The starting design was a 73-residue minibinder that laid its second and third helices against dihydroneopterin aldolase from Cardiobacterium, an enzyme of folate biosynthesis.

Target sequence: MNTQDIIYIHAIKVRTVIGILPHERAMKQTLIIDCELGTDTRAAGASDDIADALNYAAICDSITAFAASANYQLLEAFAEALAATLLEQYPAENIRLDIQKPGALEATREVGLRIYRARK

Starting binder sequence: GIPEFSEKEILEAVAKDKELRSIYRTMMRARDQELRYTPDTEENARLREEALASYRTIKRMLLEAIAAKKAAQ

Co-folded model of the target and the binder:
Amino acid sequence: MNTQDIIYIHAIKVRTVIGILPHERAMKQTLIIDCELGTDTRAAGASDDIADALNYAAICDSITAFAASANYQLLEAFAEALAATLLEQYPAENIRLDIQKPGALEATREVGLRIYRARK
Amino acid sequence: GIPEFSEKEILEAVAKDKELRSIYRTMMRARDQELRYTPDTEENARLREEALASYRTIKRMLLEAIAAKKAAQ
């Protein structure tokens, strides 16, 4: 049970409708996402074959597409659905998502959420 | 009709009210997105039109909110 290797993609910028306020519902906002996936990298390390590796370019595209079609009110719902989607699509054992909503509150740099989810 | 206010009137109202500032800040982010997308590709042109539509919608919300707060005074 090797669960400690991690493939990570940091600072993914996505555009999505997010928030409960009416004016937030009227435009897509930028979220900044760090995605870290727990997976065993030994097969790819042994073969040096891209077909054996977790495809981080495809994962980034999946995250971007997910956000583009999403319109959640809460970061919690966005994060939960995104984590479930990625764990279903990719052979990762677990995922950590760090999601930042820049400029969400006056006088703050960002409001954010970090979650960890494992394959059921 | 949409209520009309001068830029000075808008800024004065926004300075005094956190809810109006939240709407104003979002309106300005839509404006910034519009200006960021040079219409040199179909995708950028679409994104620019989307941002402009958002700006107009949020500006209407701001002007209506200012009017409602003045009526409540």
């Amino acid at each position: 049970m090797n669960t400690q290797d991690i493939i990570y993609i940091h600072a993914i910028k996505v555009r999505t409708v997010i928030g409960i306020l009416p004016h937030e519902r009227a435009m897509k906002q930028t979220l900044i996402i760090d995605c870290e996936l727990g997976t065993d990298t030994r097969a790819a390390g042994a073969s040096d074959d891209i077909a054996d590796a977790l495809n981080y370019a495809a994962i980034c595209d999946s995250i971007t597409a997910f956000a583009a079609s999403a319109n959640y009110q809460l970061l919690e719902a966005f994060a939960e659905a995104l984590a479930a989607t990625l764990l279903e699509q990719y052979p990762a054992e677990n995922i950590r998502l760090d999601i930042q909503k820049p400029g969400a509150l006056e006088a703050t740099r960002e409001v954010g959420l970090r979650i960890y989810r494992a394959r059921k | 009709g949409i209520p009309e206010f001068s830029e000075k009137e808008i800024l004065e109202a926004v300075a005094k009210d956190k809810e109006l500032r939240s709407i104003y800040r979002t309106m300005m982010r839509a404006r910034d997105q519009e200006l960021r997308y040079t219409p040199d590709t179909e995708e950028n042109a679409r994104l620019r039109e989307e941002a402009l539509a958002s700006y107009r919608t949020i500006k209407r919300m701001l002007l209506e909110a200012i009017a409602a707060k003045k009526a409540a005074q």

All structures and binding effects described here came from computational prediction, not from laboratory measurement.

The interface centred on the target's His23 and Met27, in and just after a short helix. From binder helix 2, Ser22, Ile23 and Thr26 met His23, while Thr26, Arg29 and Ala30 lay against Met27. From helix 3, Ser54, Ile58 and Met61 covered the same stretch, including target Pro22 and Ala26. Polar contacts surrounded this patch, among them salt bridges from binder Arg21 to target Glu106 and from binder Glu50 to target Arg15. Each candidate was made from the best design so far, called the reference, and compared with it.

## Candidate 1: R21N

When R21N was introduced, the complex with the target was predicted to be weaker. Arg21, on binder helix 2, had rested against target Glu106 and formed a salt bridge with it. Asparagine is shorter and uncharged, and it hardly reached the glutamate. Binder Arg25 picked up contact with Glu106, but apparently this did not make up for the lost charge pair, and binder Ile58 also came away from target His23. The starting design remained the reference.

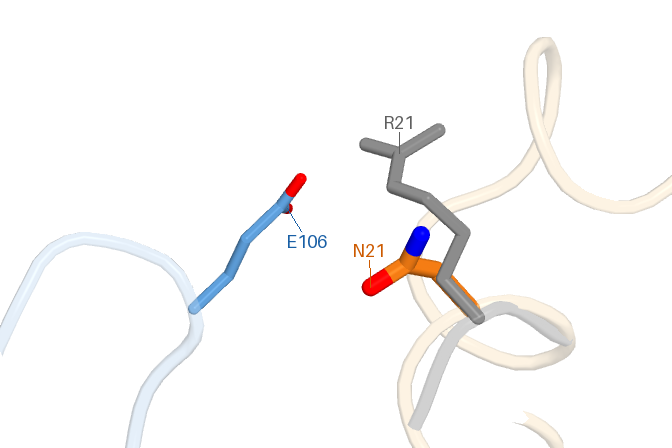
R21N beside target Glu106, with the old side chain in gray, the new one in orange and the target's residues in blue. The close-ups each come from a single predicted structure, whose polar contacts are dashed; the text counts only contacts that most of the models share.

## Candidate 2: R21D

Variant R21D was predicted to be affinity-lowering. Aspartate made no lasting contact with the target, and its negative charge would be expected to repel target Glu106. The hydrogen bond from binder Arg25 to the backbone of target Gly103 disappeared, as did the packing of binder Ile58 on target His23. Together with the asparagine result, this suggested that position 21 benefits from a long, positive side chain, and Arg21 stayed.

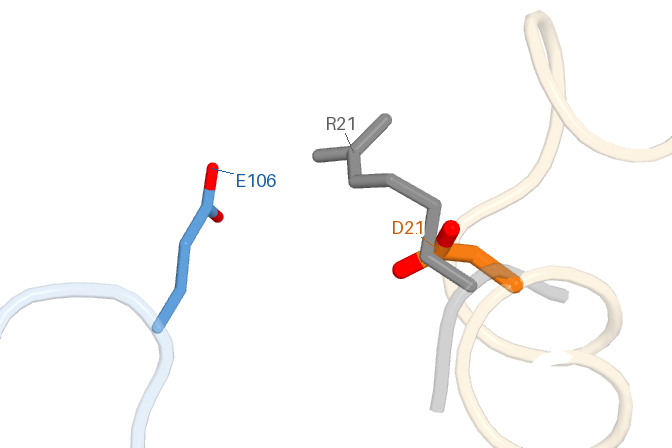
R21D shown with target Glu106.

## Candidate 3: S22L

S22L rendered the binder less potent in predicted binding. Ser22, on helix 2, had formed a hydrogen bond with target His23. Leucine has no side-chain group that can do this, and it only grazed target Leu21 and His23. The mutation seemed to give up a well-placed polar contact for very little hydrophobic packing, and it was dropped.

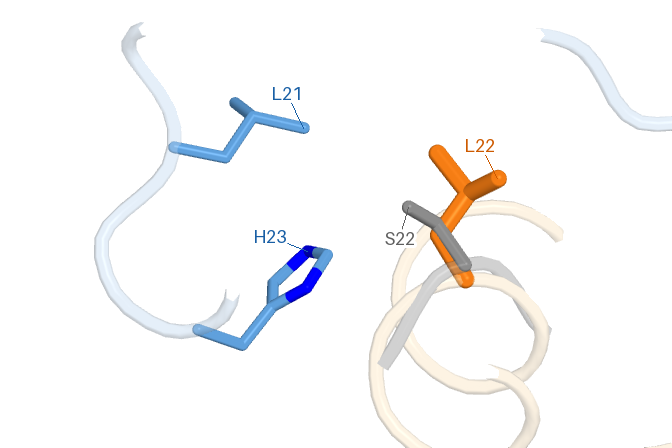
S22L shown with target Leu21 and His23.

## Candidate 4: R29M

R29M appeared beneficial to binding in the prediction. Arg29, on binder helix 2, had lain against target Met27 and hydrogen-bonded to target Gln29. Methionine gave up that bond, kept the Met27 contact and also settled against target Gly103, while binder Arg25 gained packing on target Glu106. A flexible, nonpolar side chain probably suited the space between a methionine and a glycine better than a bulky charged group, which is costly to remove from water. R29M was carried forward into the new reference.

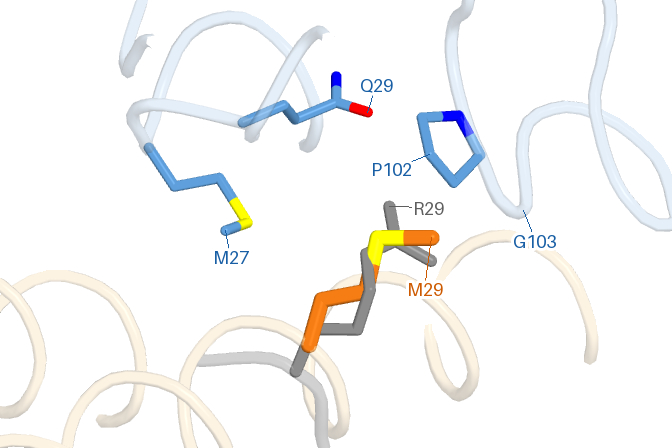
R29M shown with target Met27, Gln29, Pro102 and Gly103.

## Candidate 5: S54V

S54V, within the binding region of helix 3, strongly disfavored predicted binding. Binder Ser54 had hydrogen-bonded to the backbone of target Ala26 while sitting against target Met27. With valine there, the binder could not be placed reliably on the target, so there were no new contacts to interpret. Valine lacks the hydroxyl and branches close to the backbone, and either feature could have spoiled such a close approach. Ser54 was retained.

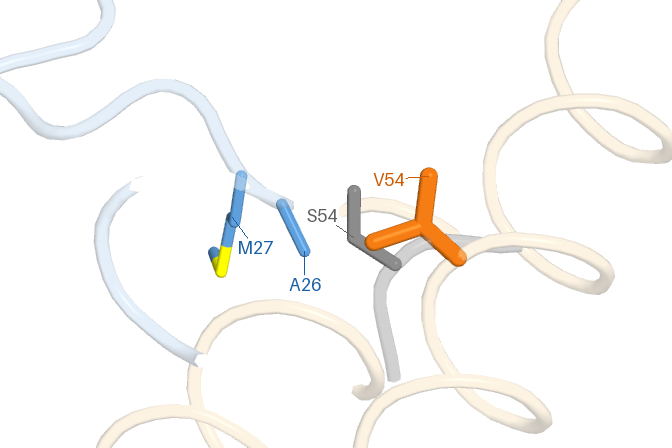
S54V shown with target Ala26 and Met27.

## Candidate 6: A30L

With A30L in place, the binder was predicted to underperform the reference by a wide margin. Ala30, on helix 2, had set its methyl group directly against target Met27. The leucine variant gave no trustworthy binding geometry. A plausible reading is that alanine already filled the available room, so a larger hydrophobic group obstructed the fit. The mutation was discarded.

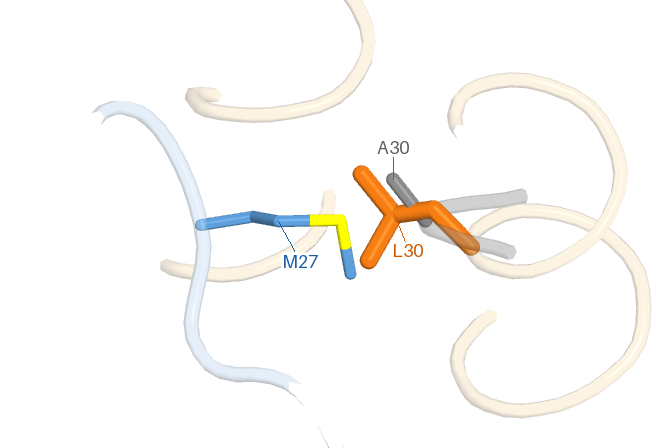
A30L overlaid on the earlier design's pose, with target Met27.

## Candidate 7: S54I

When S54I was introduced, the computed complex was far weaker. As with valine, the binder's position on the target became uncertain. Isoleucine offers more hydrophobic surface for target Met27, but it is also branched and cannot replace the serine's hydrogen bond to the backbone of target Ala26. The two substitutions pointed to a need for small size, a hydroxyl or both, without separating those explanations. The reference was unchanged.

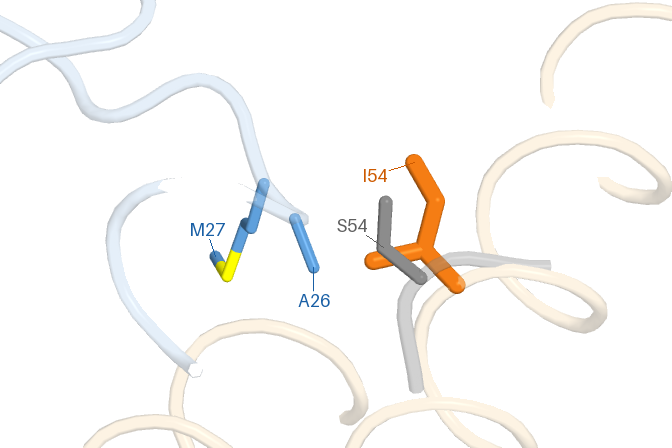
S54I shown with target Ala26 and Met27.

## Candidate 8: I23T

Variant I23T was classed as strongly affinity-lowering in the prediction. Ile23, on binder helix 2, had leaned against the target's His23, and no dependable arrangement of the complex emerged with threonine. Threonine keeps the branched shape but is smaller and more polar, so the hydrophobic bulk of isoleucine may have been what mattered. Ile23 was kept.

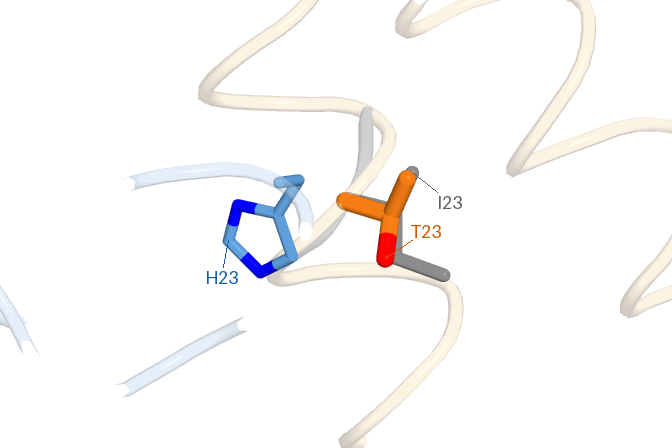
I23T shown with target His23.

## Candidate 9: L47G

L47G left the binder less potent at binding the target, as modelled. Leu47, on helix 3, had only brushed target Arg15, and glycine made no persistent contact. The more telling change came a helical turn away, where binder Glu50 lost its salt bridge to Arg15. Glycine tends to destabilize helices, so it may have loosened the segment that positioned Glu50. The mutation was not kept.

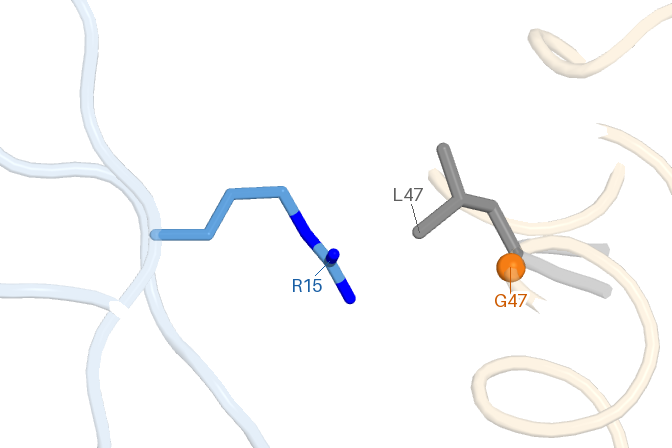
L47G shown with target Arg15.

## Candidate 10: L47E

L47E appeared inconsequential for predicted binding. Like leucine, glutamate made only glancing contact with target Arg15, and no salt bridge formed despite the opposite charges. Binder Arg25 lost its packing on target Glu106 without an evident penalty. Glutamate and leucine both suit helices, which fitted the idea that position 47 mattered more for supporting the helix than for touching the target. The reference kept Leu47.

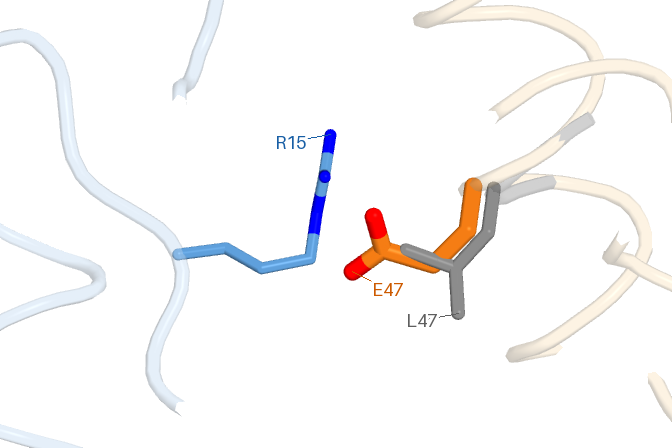
L47E shown with target Arg15.

## Candidate 11: I23Q

I23Q, on the binding face of helix 2, was computed to disfavor binding heavily. Glutamine still lay against target His23, as isoleucine had, so the contacts did not explain the loss. Both polar replacements at this position fared very poorly, which suggested a need for hydrophobic character, whether at the interface or within the binder's own fold. Isoleucine again stayed.

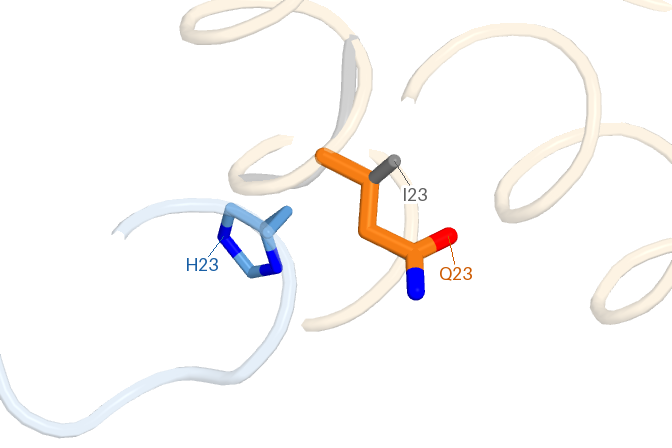
I23Q shown with target His23.

## Candidate 12: T26Y

With T26Y in place, the binder outperformed the reference in predicted binding. Thr26, on helix 2, had contacted target His23 and Met27. Tyrosine kept those contacts and extended to target Glu24 and Gln29, packing against and hydrogen-bonding to both. Elsewhere, binder Arg25 gained a hydrogen bond to the backbone of target Ala104, while binder Gln33 lost its bond to target Arg15.

The gain probably came from combining a broad aromatic ring with a hydroxyl that could reach polar groups beyond the range of threonine. It also gave target Gln29 a hydrogen-bond partner again, after R29M had removed the earlier one. T26Y/R29M became the reference.

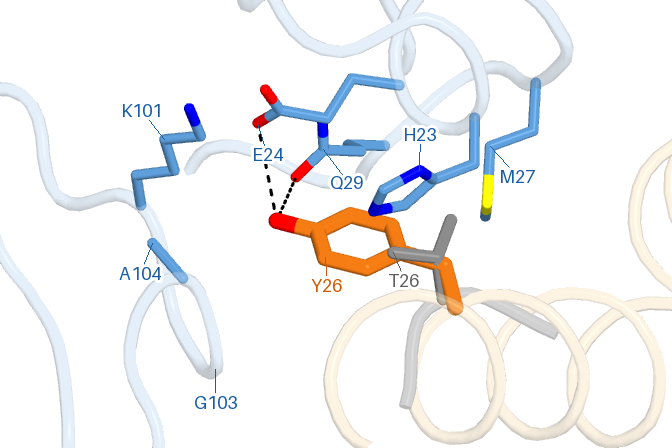
T26Y shown with target His23, Glu24, Met27 and Gln29, along with Lys101, Gly103 and Ala104.

## Candidate 13: Y37T

When Y37T was introduced, the predicted strength of the complex was essentially no different. Tyr37, in the binder loop after helix 2, had made only marginal contact with target Arg15, and threonine had no consistent contact at all. In this reference there was apparently little to lose by removing the ring. With nothing gained either, Tyr37 remained.

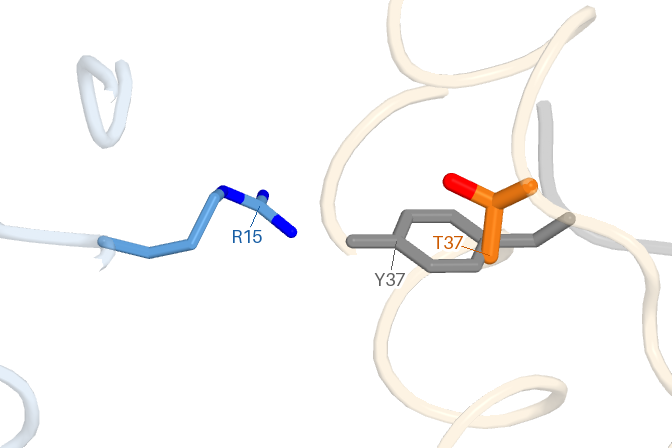
Y37T shown with target Arg15.

## Candidate 14: E50R

Variant E50R was predicted to lower affinity sharply. In the current reference, Glu50 on binder helix 3 formed salt bridges with target Arg15 and Lys28 and also lay along Lys28. The arginine variant could not be positioned on the target with any confidence. Reversing the charge would remove those attractions and put a positive group next to positive target residues, which was the likeliest explanation. Glu50 was retained.

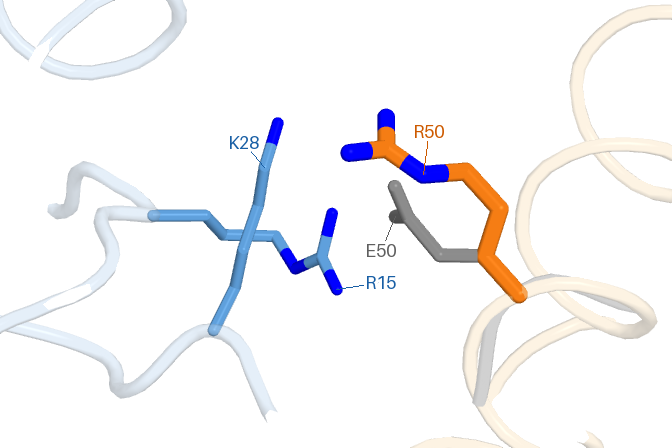
E50R overlaid on the earlier design's pose, with target Arg15 and Lys28.

## Candidate 15: R36E

R36E rendered the binder more potent in modelled binding. Arg36, at the end of helix 2, had merely skimmed target Thr30, whereas glutamate formed salt bridges with target Lys13 and Arg15. Binder Gln33 gained packing against Arg15, and binder Glu50 gave up its bridge to Arg15 while keeping the one to target Lys28.

The mutation seemed to turn a poorly matched positive charge into a useful negative one, letting Glu36 and Glu50 share the target's basic patch. T26Y/R29M/R36E became the reference.

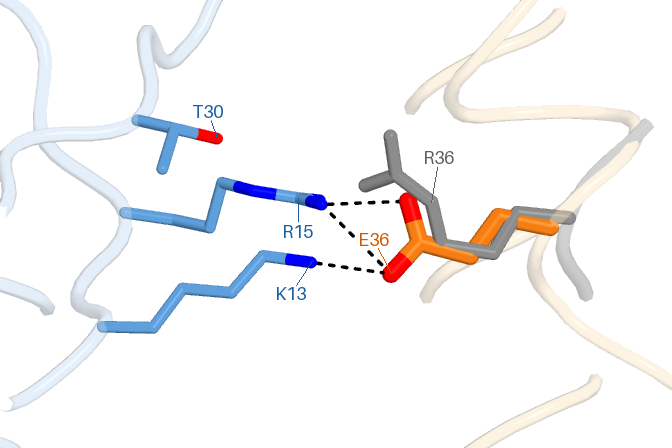
R36E shown with target Lys13, Arg15 and Thr30.

## Candidate 16: R25V

R25V appeared detrimental to computed binding. Arg25, on binder helix 2, had hydrogen-bonded to the backbone of target Gly103 and Ala104 and rested against target Glu106. Valine held none of these contacts. Exposed loop backbone offers hydrogen-bond acceptors to a long donor such as arginine, and valine presumably lacked both the reach and the chemistry to use them. Arg25 stayed.

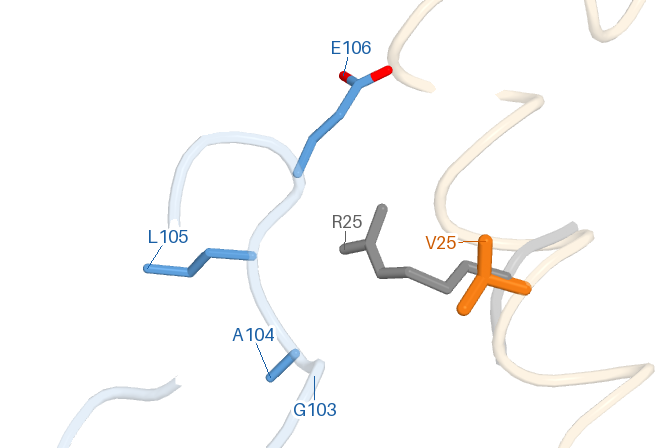
R25V shown with target Gly103, Ala104, Leu105 and Glu106.

## Candidate 17: M61V

M61V, within the binding region of helix 3, was predicted to disfavor binding severely. Binder Met61 had covered target Pro22 and His23, while valine made no sustained contact with the target. Binder Thr57 gained packing on target Ala26, but this did not compensate. Since both methionine and valine are hydrophobic, the difference probably lay in methionine's length and flexibility. The mutation was rejected.

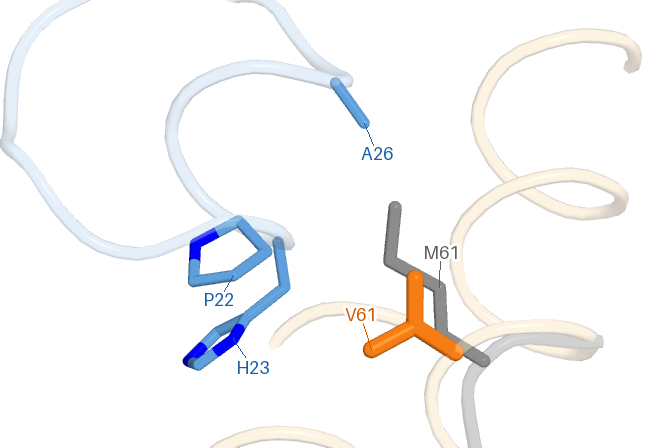
M61V shown with target Pro22, His23 and Ala26.

## The final design

The best design overall was T26Y/R29M/R36E, from candidate 15. It was predicted to bind far better than the starting design, and its interface was modelled with confidence.

Final binder sequence: GIPEFSEKEILEAVAKDKELRSIYRYMMMARDQELEYTPDTEENARLREEALASYRTIKRMLLEAIAAKKAAQ

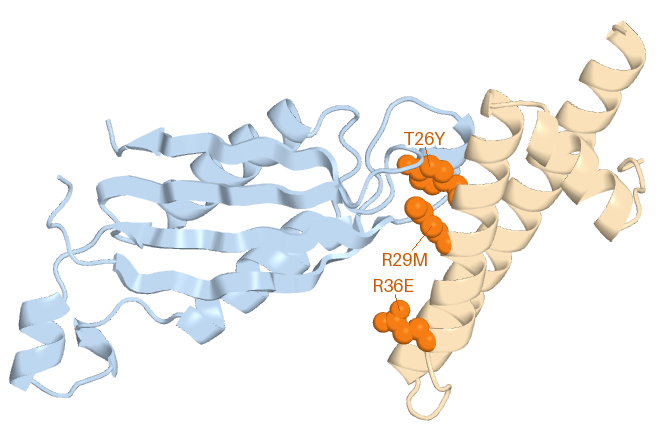
The whole final complex, with the target in pale blue, the binder in pale orange and the side chains that differ from the start as orange spheres.

## What this target wants from a binder

The predictions favored a closely fitted, mostly nonpolar centre around target His23 and Met27. On the binder, that meant hydrophobic Ile23, long and flexible methionines at 29 and 61, and a tyrosine at 26 that could both pack and hydrogen-bond. Ala30 and Ser54 appeared to need small side chains, and Ser22 and Ser54 supplied hydrogen bonds that nonpolar replacements could not. Ile58 also packed into this centre, though it was never varied.

Around the centre, the predictions favored complementary charge. Binder arginines at 21 and 25 suited the target loop from Gly103 to Glu106, while glutamates at 36 and 50 suited the target's Lys13, Arg15 and Lys28. Binder Gln33, also untested, bonded to the backbone of Lys28. Positions 37 and 47 each tolerated a substitution, although Tyr37 hydrogen-bonded to target Arg15 in the final design and may be less dispensable there.

The changes to avoid, going by the largest predicted losses, were added bulk at binder positions 30 and 54, polar residues at 23, a short side chain at 61 and a positive charge at 50. Replacing the arginine at 21 or 25, putting leucine at 22 or placing glycine in the helix at 47 carried smaller but clear predicted costs.